The target is a bacterial AlpA family phage regulatory protein: MSELRLYRLADIIGDKKQGIKPIIPVGRSSWYRGVQDGRYPKPVMLTKATPAWRSDEIDALIEKVSQESAAQR

The starting nanobody, numbered sequentially along its chain: EVQLAESGGGLVEPGGSLRLSCAASGRTSNIFVMGWGRQAPGKQRELVATIFTNGYERYVDSVKGRFTISRDNAKNTVYLQMNSLKPEDTAVYYCNALRSLRDGDLDASWGQGTQVTVSS

The two are predicted to dock like this:
Amino acid sequence: MSELRLYRLADIIGDKKQGIKPIIPVGRSSWYRGVQDGRYPKPVMLTKATPAWRSDEIDALIEKVSQESAAQR
Amino acid sequence: EVQLAESGGGLVEPGGSLRLSCAASGRTSNIFVMGWGRQAPGKQRELVATIFTNGYERYVDSVKGRFTISRDNAKNTVYLQMNSLKPEDTAVYYCNALRSLRDGDLDASWGQGTQVTVSS
């Protein structure tokens, strides 16, 4: 059974100052552009200013990209 | 492109073990996930195990506790240790790698597959 976690932006794209290695190594601008464009999952807002992302949706993103590649080949 | 070379498949009795290997070559610099999918006859390909460069491992429930993904210290090589194999694990197993691109798009590559057959 997979546990649901909430990732903050730094957990996803990394933060060298805090020593956090990325899950998906893209830049901050690229991440938010992908969210706006629907390529990446939309956040859950923990507060008005504090976005977080569900771990199951990050897993689903990996699955989606993988499946799209398999289908086109 | 990324080239992925799988090995280690074969025929094994139920309860047996196999170890799959996959080496990545080519444009590997931005690989952030490697993993294994499998496709049984008449079914869609499913990811069964993934490992991120930060060390996170993910497994589908049907293989948890039986399969272990690991990565070589030299990078770009991934292994799948499959224990307690069952007939329902029979499938072609494909190595998978995801890269991040400069524009923030994600790209996925698959190997050509290695057959795993679990039968009496």
């Amino acid at each position: 059974m997979s546990e649901l976690r909430l990732y903050r932006l730094a957990d996803i794209i990394g933060d060298k100052k805090q020593g956090i290695k990325p899950i998906i190594p893209v830049g901050r601008s690229s991440w938010y552009r992908g969210v706006q464009d629907g390529r990446y999952p939309k956040p859950v807002m923990l507060t008005k200013a504090t976005p977080a992302w569900r771990s199951d949706e990050i897993d689903a993103l990996i699955e989606k990209v993988s499946q799209e590649s398999a289908a086109q080949r | 492109e990324v080239q992925l070379a799988e090995s280690g498949g074969g025929l094994v009795e139920p309860g047996g073990s196999l170890r799959l290997s996959c080496a990545a070559s080519g444009r590997t610099s931005n690989i952030f996930v490697m993993g294994w999918g499998r496709q049984a006859p008449g079914k869609q390909r499913e990811l069964v195990a993934t490992i991120f460069t930060n060390g996170y491992e993910r497994y589908v429930d049907s293989v948890k506790g039986r399969f272990t993904i690991s990565r070589d210290n030299a990078k770009n090589t991934v292994y799948l240790q499959m224990n307690s194999l069952k007939p329902e694990d029979t499938a072609v197993y494909y190595c998978n790698a995801l890269r991040s691109l400069r524009d923030g798009d994600l790209d996925a590559s698959w190997g050509q597959g290695t057959q795993v057959t679990v039968s009496s």

All structures and binding effects described here are computed predictions rather than measurements.

The first variant carries S109L, at a CDR3 serine that only grazes the target's Ser69. Its predicted grip on the target neither tightens nor loosens. The leucine finds no lasting partner, so its added nonpolar surface probably goes unused, and the starting design remains the running best.

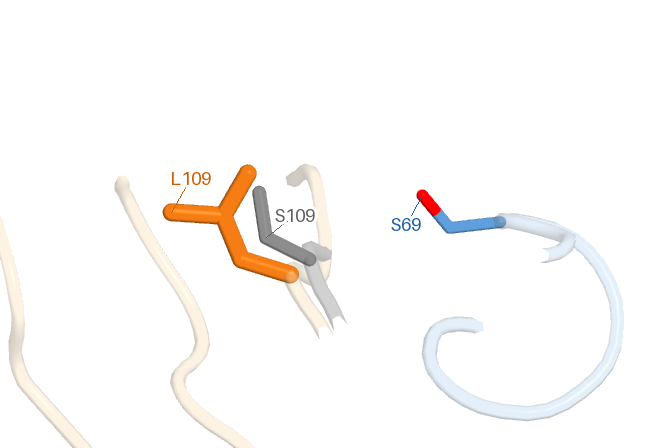
S109L near Ser69, with the old side chain in gray, the new one in orange and target residues in blue. In every panel, a dashed line is a polar contact in that particular model; some don't hold up in repeat predictions, and the text doesn't count them.

S109A removes the hydroxyl from the same serine. Following this substitution, the modelled complex is about equally stable. Alanine makes no persistent contact either, which suggests that the hydroxyl contributes little. Ser109 stays.

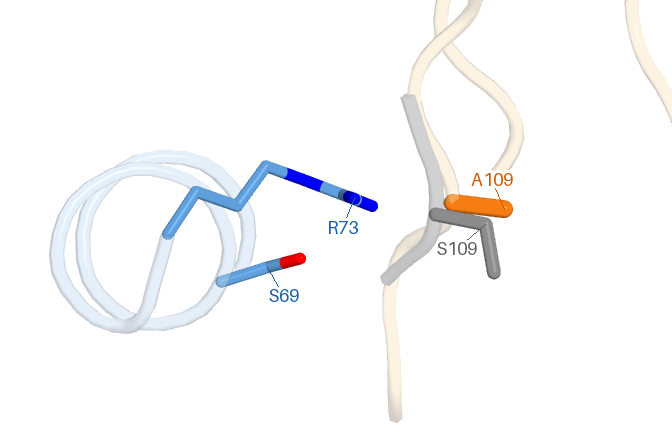
S109A with the target's Ser69 and Arg73.

G104V replaces a CDR3 glycine whose backbone hydrogen-bonds to the target's Tyr40. The variant is expected to fall short of the running best in binding. The bond disappears, and valine makes no stable contact in its place. A branched side chain may restrict a loop conformation that glycine adopts easily.

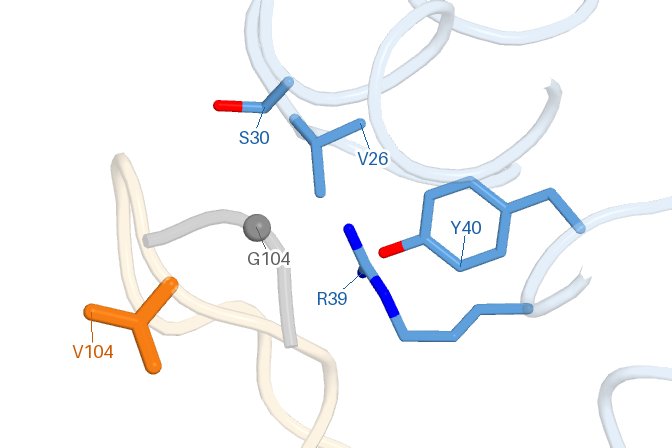
G104V with the target's Val26, Ser30, Arg39 and Tyr40.

F32W/L106Y enlarges two hydrophobic residues. Phe32 in CDR1 rests on the target's Ile24, Pro25 and Ile62, while Leu106 in CDR3 lies against its Ile24, Tyr40, Leu61 and Val65. With both substitutions, predicted binding is far looser. No reliable bound arrangement emerges. Crowding is plausible, but this variant cannot show which substitution is responsible.

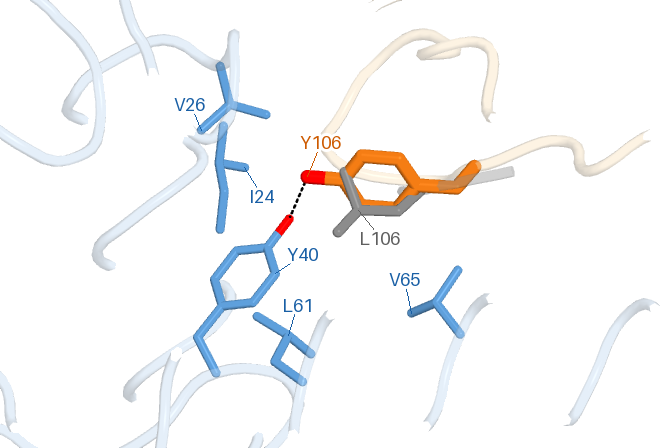
L106Y, from F32W/L106Y, with the target's Ile24, Tyr40, Leu61 and Val65.

G104P puts a rigid ring in place of the glycine bonded to the target's Tyr40. Relative to the running best, computed binding deteriorates. Proline keeps that backbone bond and even packs against the target's Ser30, Arg39 and Tyr40. Since valine and proline both fare worse despite different contacts, glycine's backbone freedom is probably what matters.

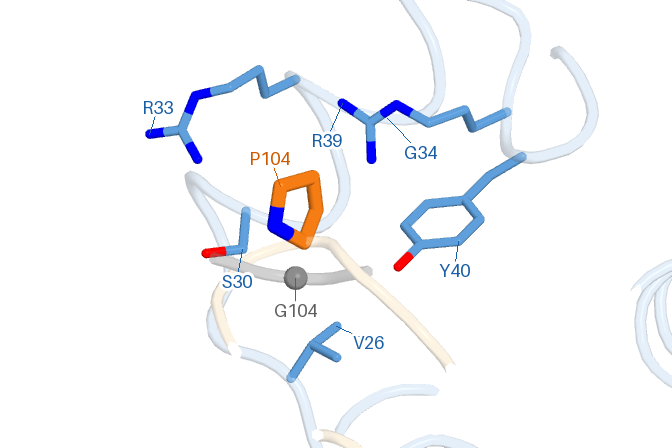
G104P with the target's Ser30, Arg39 and Tyr40.

T53D alters a CDR2 threonine that brushes the target's Pro22. The variant's predicted grip tightens, and it becomes the running best. Asp53 forms a backbone hydrogen bond to the target's Lys21, and its negative charge may also suit the nearby lysine. The binder's Arg58 now packs against the target's Asp59, but that contact also appears in variants that bring no gain.

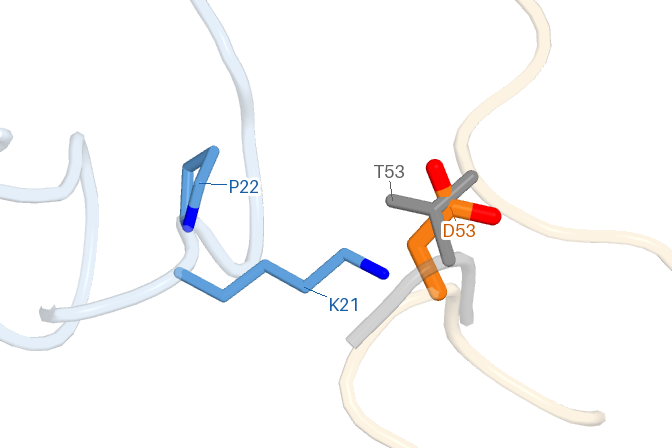
T53D with the target's Lys21 and Pro22.

F32L exchanges the ring lying on the target's Ile24, Pro25 and Ile62 for a smaller, branched side chain. The complex is predicted to be much less stable, and the binder cannot be placed with confidence. Hydrophobicity alone seems insufficient here: the broad face of phenylalanine may be needed to span the target's loop and helix.

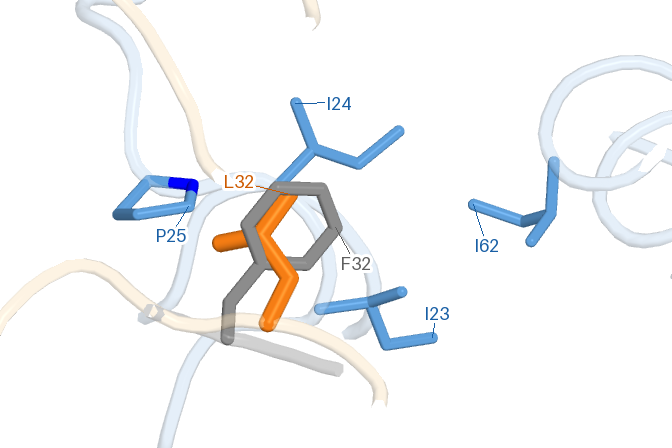
F32L with the target's Ile23, Ile24, Pro25 and Ile62.

F52Y adds a hydroxyl to a CDR2 ring that contacts the target's Ile23 and Ile62. This variant is expected to roughly equal the running best in binding. Tyrosine preserves the packing and hydrogen-bonds to the target's Asp59, while the binder's Arg58 loses its bond to the target's Tyr7. The two changes may cancel, and Phe52 stays.

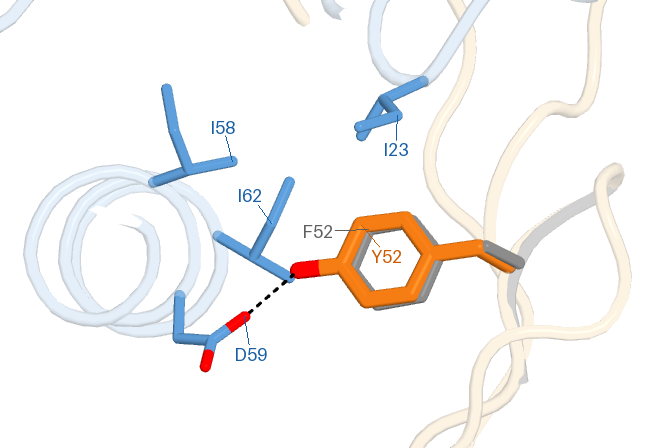
F52Y with the target's Ile23, Asp59 and Ile62.

S109T adds a methyl group to the serine at the edge of the target's Ser69. If we introduce it, predicted binding holds steady. Threonine's contact is just as faint, and the substitution is not kept. With leucine, alanine and threonine all neutral, this position appears peripheral.

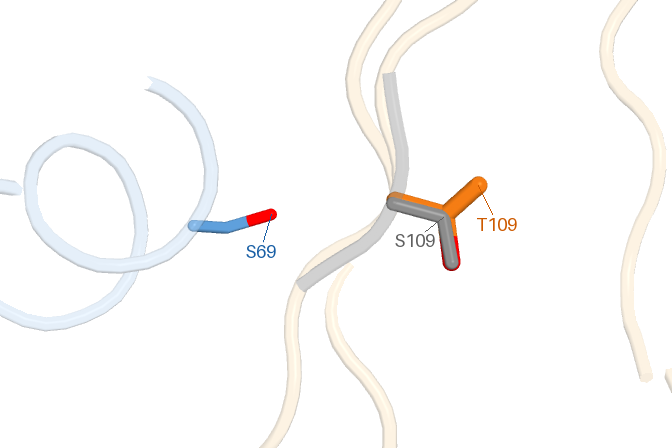
S109T with the target's Ser69.

S100D replaces a CDR3 serine that packs against the target's Pro25 and hydrogen-bonds to its backbone. Computed binding deteriorates sharply. Aspartate only skims the target's Pro25 and Val26. The binder's Phe32 and Val33 also leave the target's Ile62, and its Tyr56 leaves the target's Tyr7. A carboxylate is costly to strip of water and cannot donate a hydrogen bond, so it probably suits this nonpolar spot poorly.

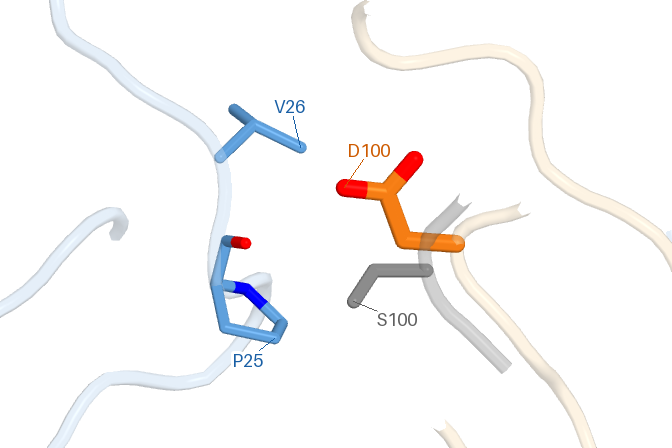
S100D with the target's Pro25 and Val26.

N54E/D105Q changes Asn54 in CDR2, which lightly touches the target's Lys21, Pro22 and Ile23, and Asp105 in CDR3, which forms a salt bridge with its Arg39. The predicted grip is essentially unchanged, and neither substitution is kept. Glu54 packs against the target's Ile23, while Gln105 gives up the salt bridge. The binder's Tyr56 trades its packing for a hydrogen bond to the target's Asp59. Either the salt bridge is worth little or the gains offset its loss.

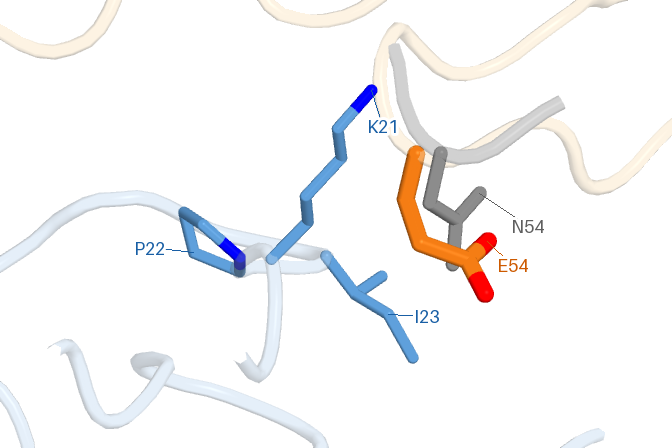
N54E, from N54E/D105Q, with the target's Lys21, Pro22 and Ile23.

L106Y, now alone, replaces the leucine nestled among the target's Ile24, Tyr40, Leu61 and Val65. Following this substitution, the modelled complex is far less stable. Again no dependable bound arrangement appears, so tyrosine here is damaging even without F32W. Its long, rigid side chain and polar tip probably fit this hydrophobic pocket badly.

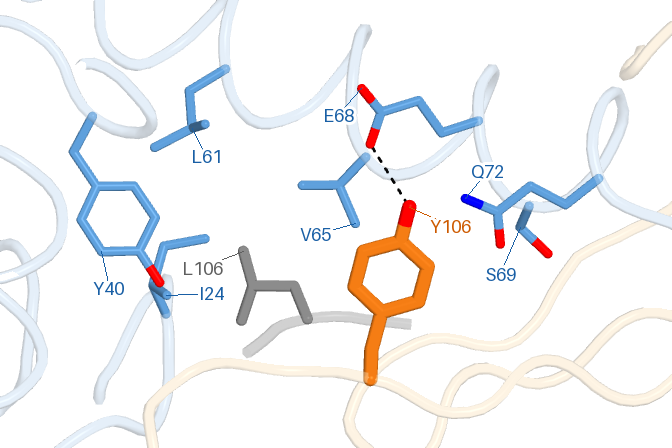
L106Y with the target's Ile24, Tyr40, Leu61 and Val65.

L106W puts a larger ring system into the same pocket. The variant is expected to fall far short of the running best in binding. Tryptophan contacts the target's Ile24, Leu61, Ile62 and Val65 but misses Tyr40, and the binder's Phe32 and Leu47 lose hold of the target's Ile62. Taken with tyrosine, this suggests that a bulky aromatic disturbs the surrounding fit.

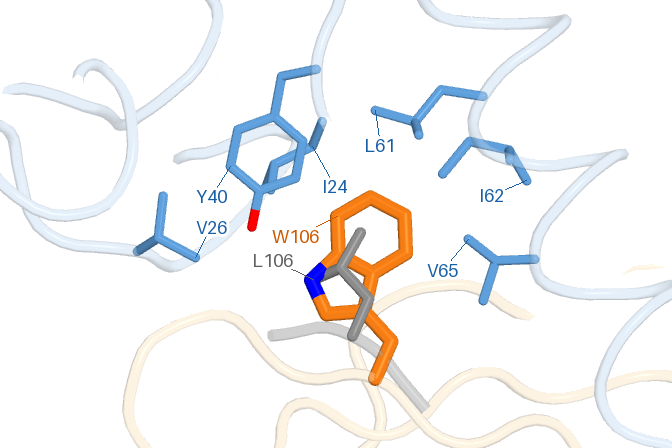
L106W with the target's Ile24, Tyr40, Leu61, Ile62 and Val65.

Y56R replaces a CDR2 tyrosine that lies against the target's Tyr7 and Ile23 and hydrogen-bonds to its Arg5. With arginine in place, predicted binding stays about level. Arg56 hydrogen-bonds to the target's Tyr7 and forms a salt bridge with its Asp59, while the binder's Arg58 loses its own bond to Tyr7. Polar contacts seem to replace aromatic packing at no net gain, and Tyr56 stays.

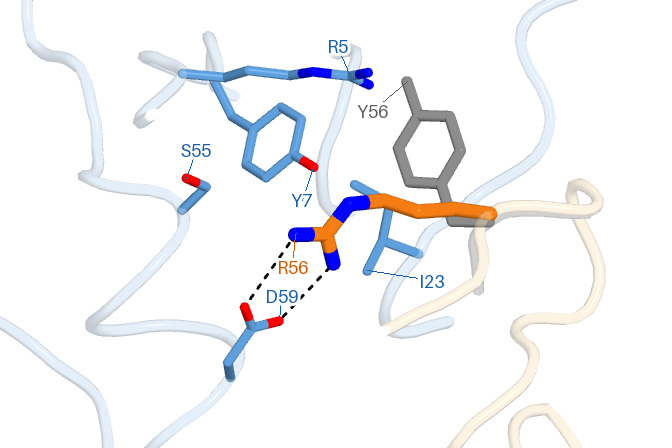
Y56R with the target's Arg5, Tyr7, Ile23 and Asp59.

L98V shortens a CDR3 leucine that presses on the target's Ile62 and Val65. Computed binding improves, and this variant, which retains T53D, becomes the running best. Valine only brushes the target's Ile62, Val65 and Ser66, while the binder's Ala108 gains packing against Ser66. The smaller side chain may let CDR3 settle closer to the helix, although the contacts do not fully explain the gain.

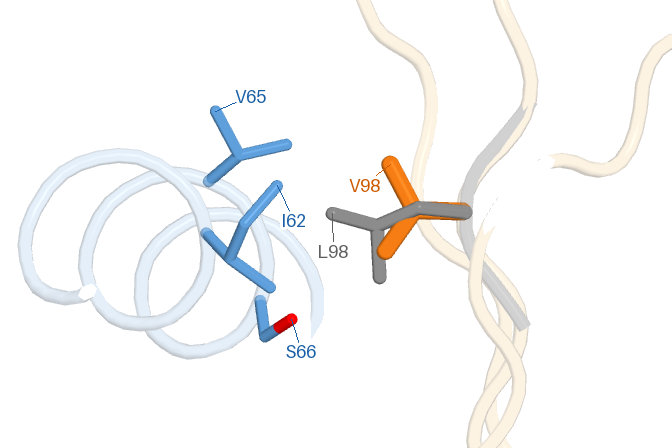
L98V with the target's Ile62, Val65 and Ser66.

D107A removes the charge from a CDR3 aspartate in faint contact with the target's Val65. The predicted grip neither tightens nor loosens. Alanine touches that valine just as lightly, so the carboxylate appears to matter little. The running best is unchanged.

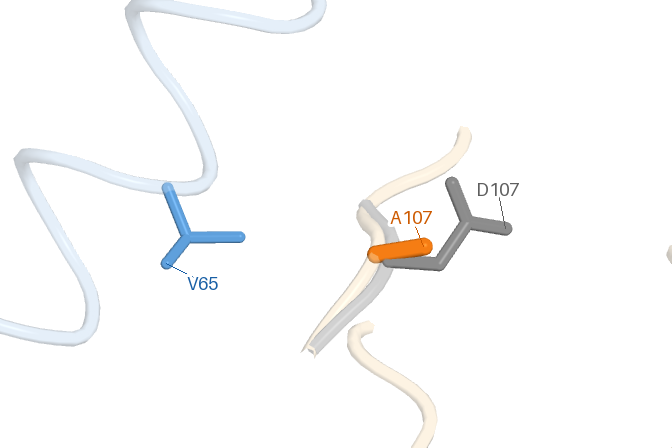
D107A with the target's Val65.

F32I/D105G replaces both the ring covering the target's Ile24, Pro25 and Ile62 and the aspartate paired with its Arg39. The modelled complex is less stable. Ile32 reaches only Pro25, and Gly105 has no lasting contact. The binder's Ser100 also loses its bond to the target's Pro25 backbone. The earlier F32L result makes the missing ring a likely contributor, but the two effects cannot be separated.

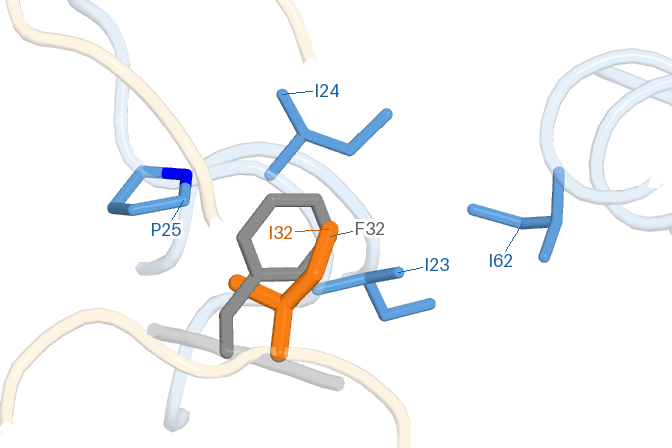
F32I, from F32I/D105G, with the target's Ile24, Pro25 and Ile62.

A108Q lengthens a CDR3 alanine that sits against the target's Val65 and Ser66, with a backbone hydrogen bond to its Ser69. The variant is expected to bind far more weakly than the running best. Glutamine contacts those same residues and hydrogen-bonds to Ser69, but the binder's Tyr56 and Arg58, over in CDR2, lose their contacts with the target's Tyr7, and Tyr56 also leaves its Ile23. Extra bulk against the helix may tilt the whole nanobody.

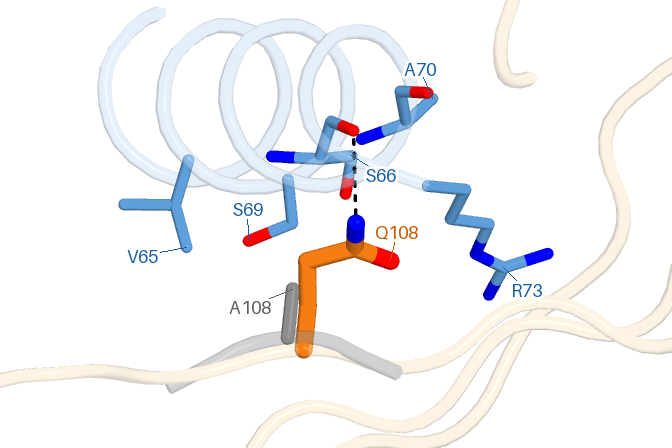
A108Q with the target's Val65, Ser66 and Ser69.

F52Y/S100V changes the ring on the target's Ile23 and Ile62 together with the serine bonded to its Pro25 backbone. If we introduce both, predicted binding is tighter, and the variant becomes the running best. Tyr52 keeps its packing and hydrogen-bonds to the target's Asp59. Val100 packs against Pro25 without serine's bond, and the binder's Asp103 gains a backbone bond to the target's Arg39. A nonpolar partner plausibly suits the proline, and F52Y was neutral earlier, but S100V is never tried alone, so the gain belongs to the pair.

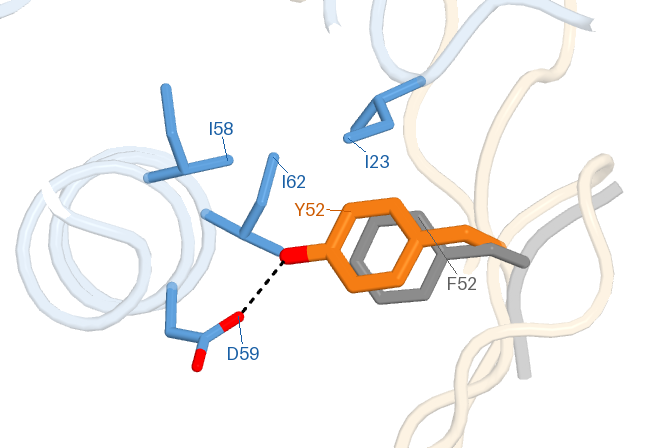
F52Y, from F52Y/S100V, with the target's Ile23, Asp59 and Ile62.

The best design overall carries F52Y/T53D/L98V/S100V. It has a confidently modelled interface and is predicted to bind far better than the starting nanobody.

Its sequence: EVQLAESGGGLVEPGGSLRLSCAASGRTSNIFVMGWGRQAPGKQRELVATIYDNGYERYVDSVKGRFTISRDNAKNTVYLQMNSLKPEDTAVYYCNAVRVLRDGDLDASWGQGTQVTVSS

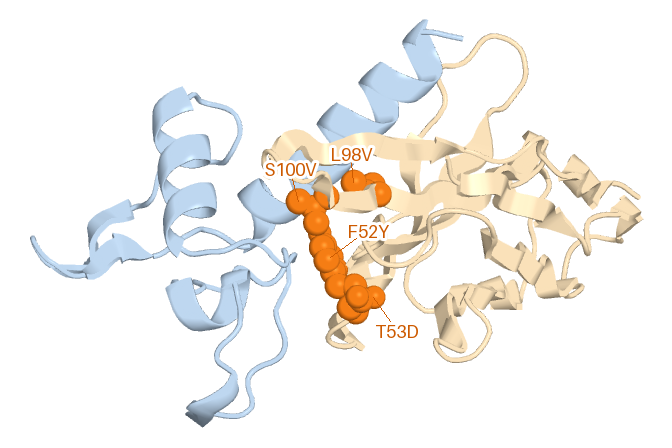
The final complex, with the target in pale blue, the binder in pale orange and side chains that differ from the start as orange spheres.

The predictions favor a binder that closely fits the target's hydrophobic surface, formed by the Ile23 to Pro25 loop, Tyr40, and Leu61, Ile62 and Val65 on the helix. On the binder, they favor phenylalanine at 32, leucine at 106 and an aromatic ring at 52. Against the helix they prefer compact side chains, valine at 98 and alanine at 108. Glycine suits 104, aspartate suits 53 beside the target's Lys21, and valine at 100 does well in combination with Tyr52. The framework's Arg45, Leu47 and Trp110 also contact the helix, though their preferences are untested.

The predictions argue against large aromatics at binder position 106, smaller aliphatic residues at 32, a negative charge at 100, a long side chain at 108 and backbone restriction at 104. The substitutions tried at 56, 107 and 109 make little difference. An added hydrogen bond or salt bridge is no guarantee of better predicted binding, especially when it costs contacts elsewhere.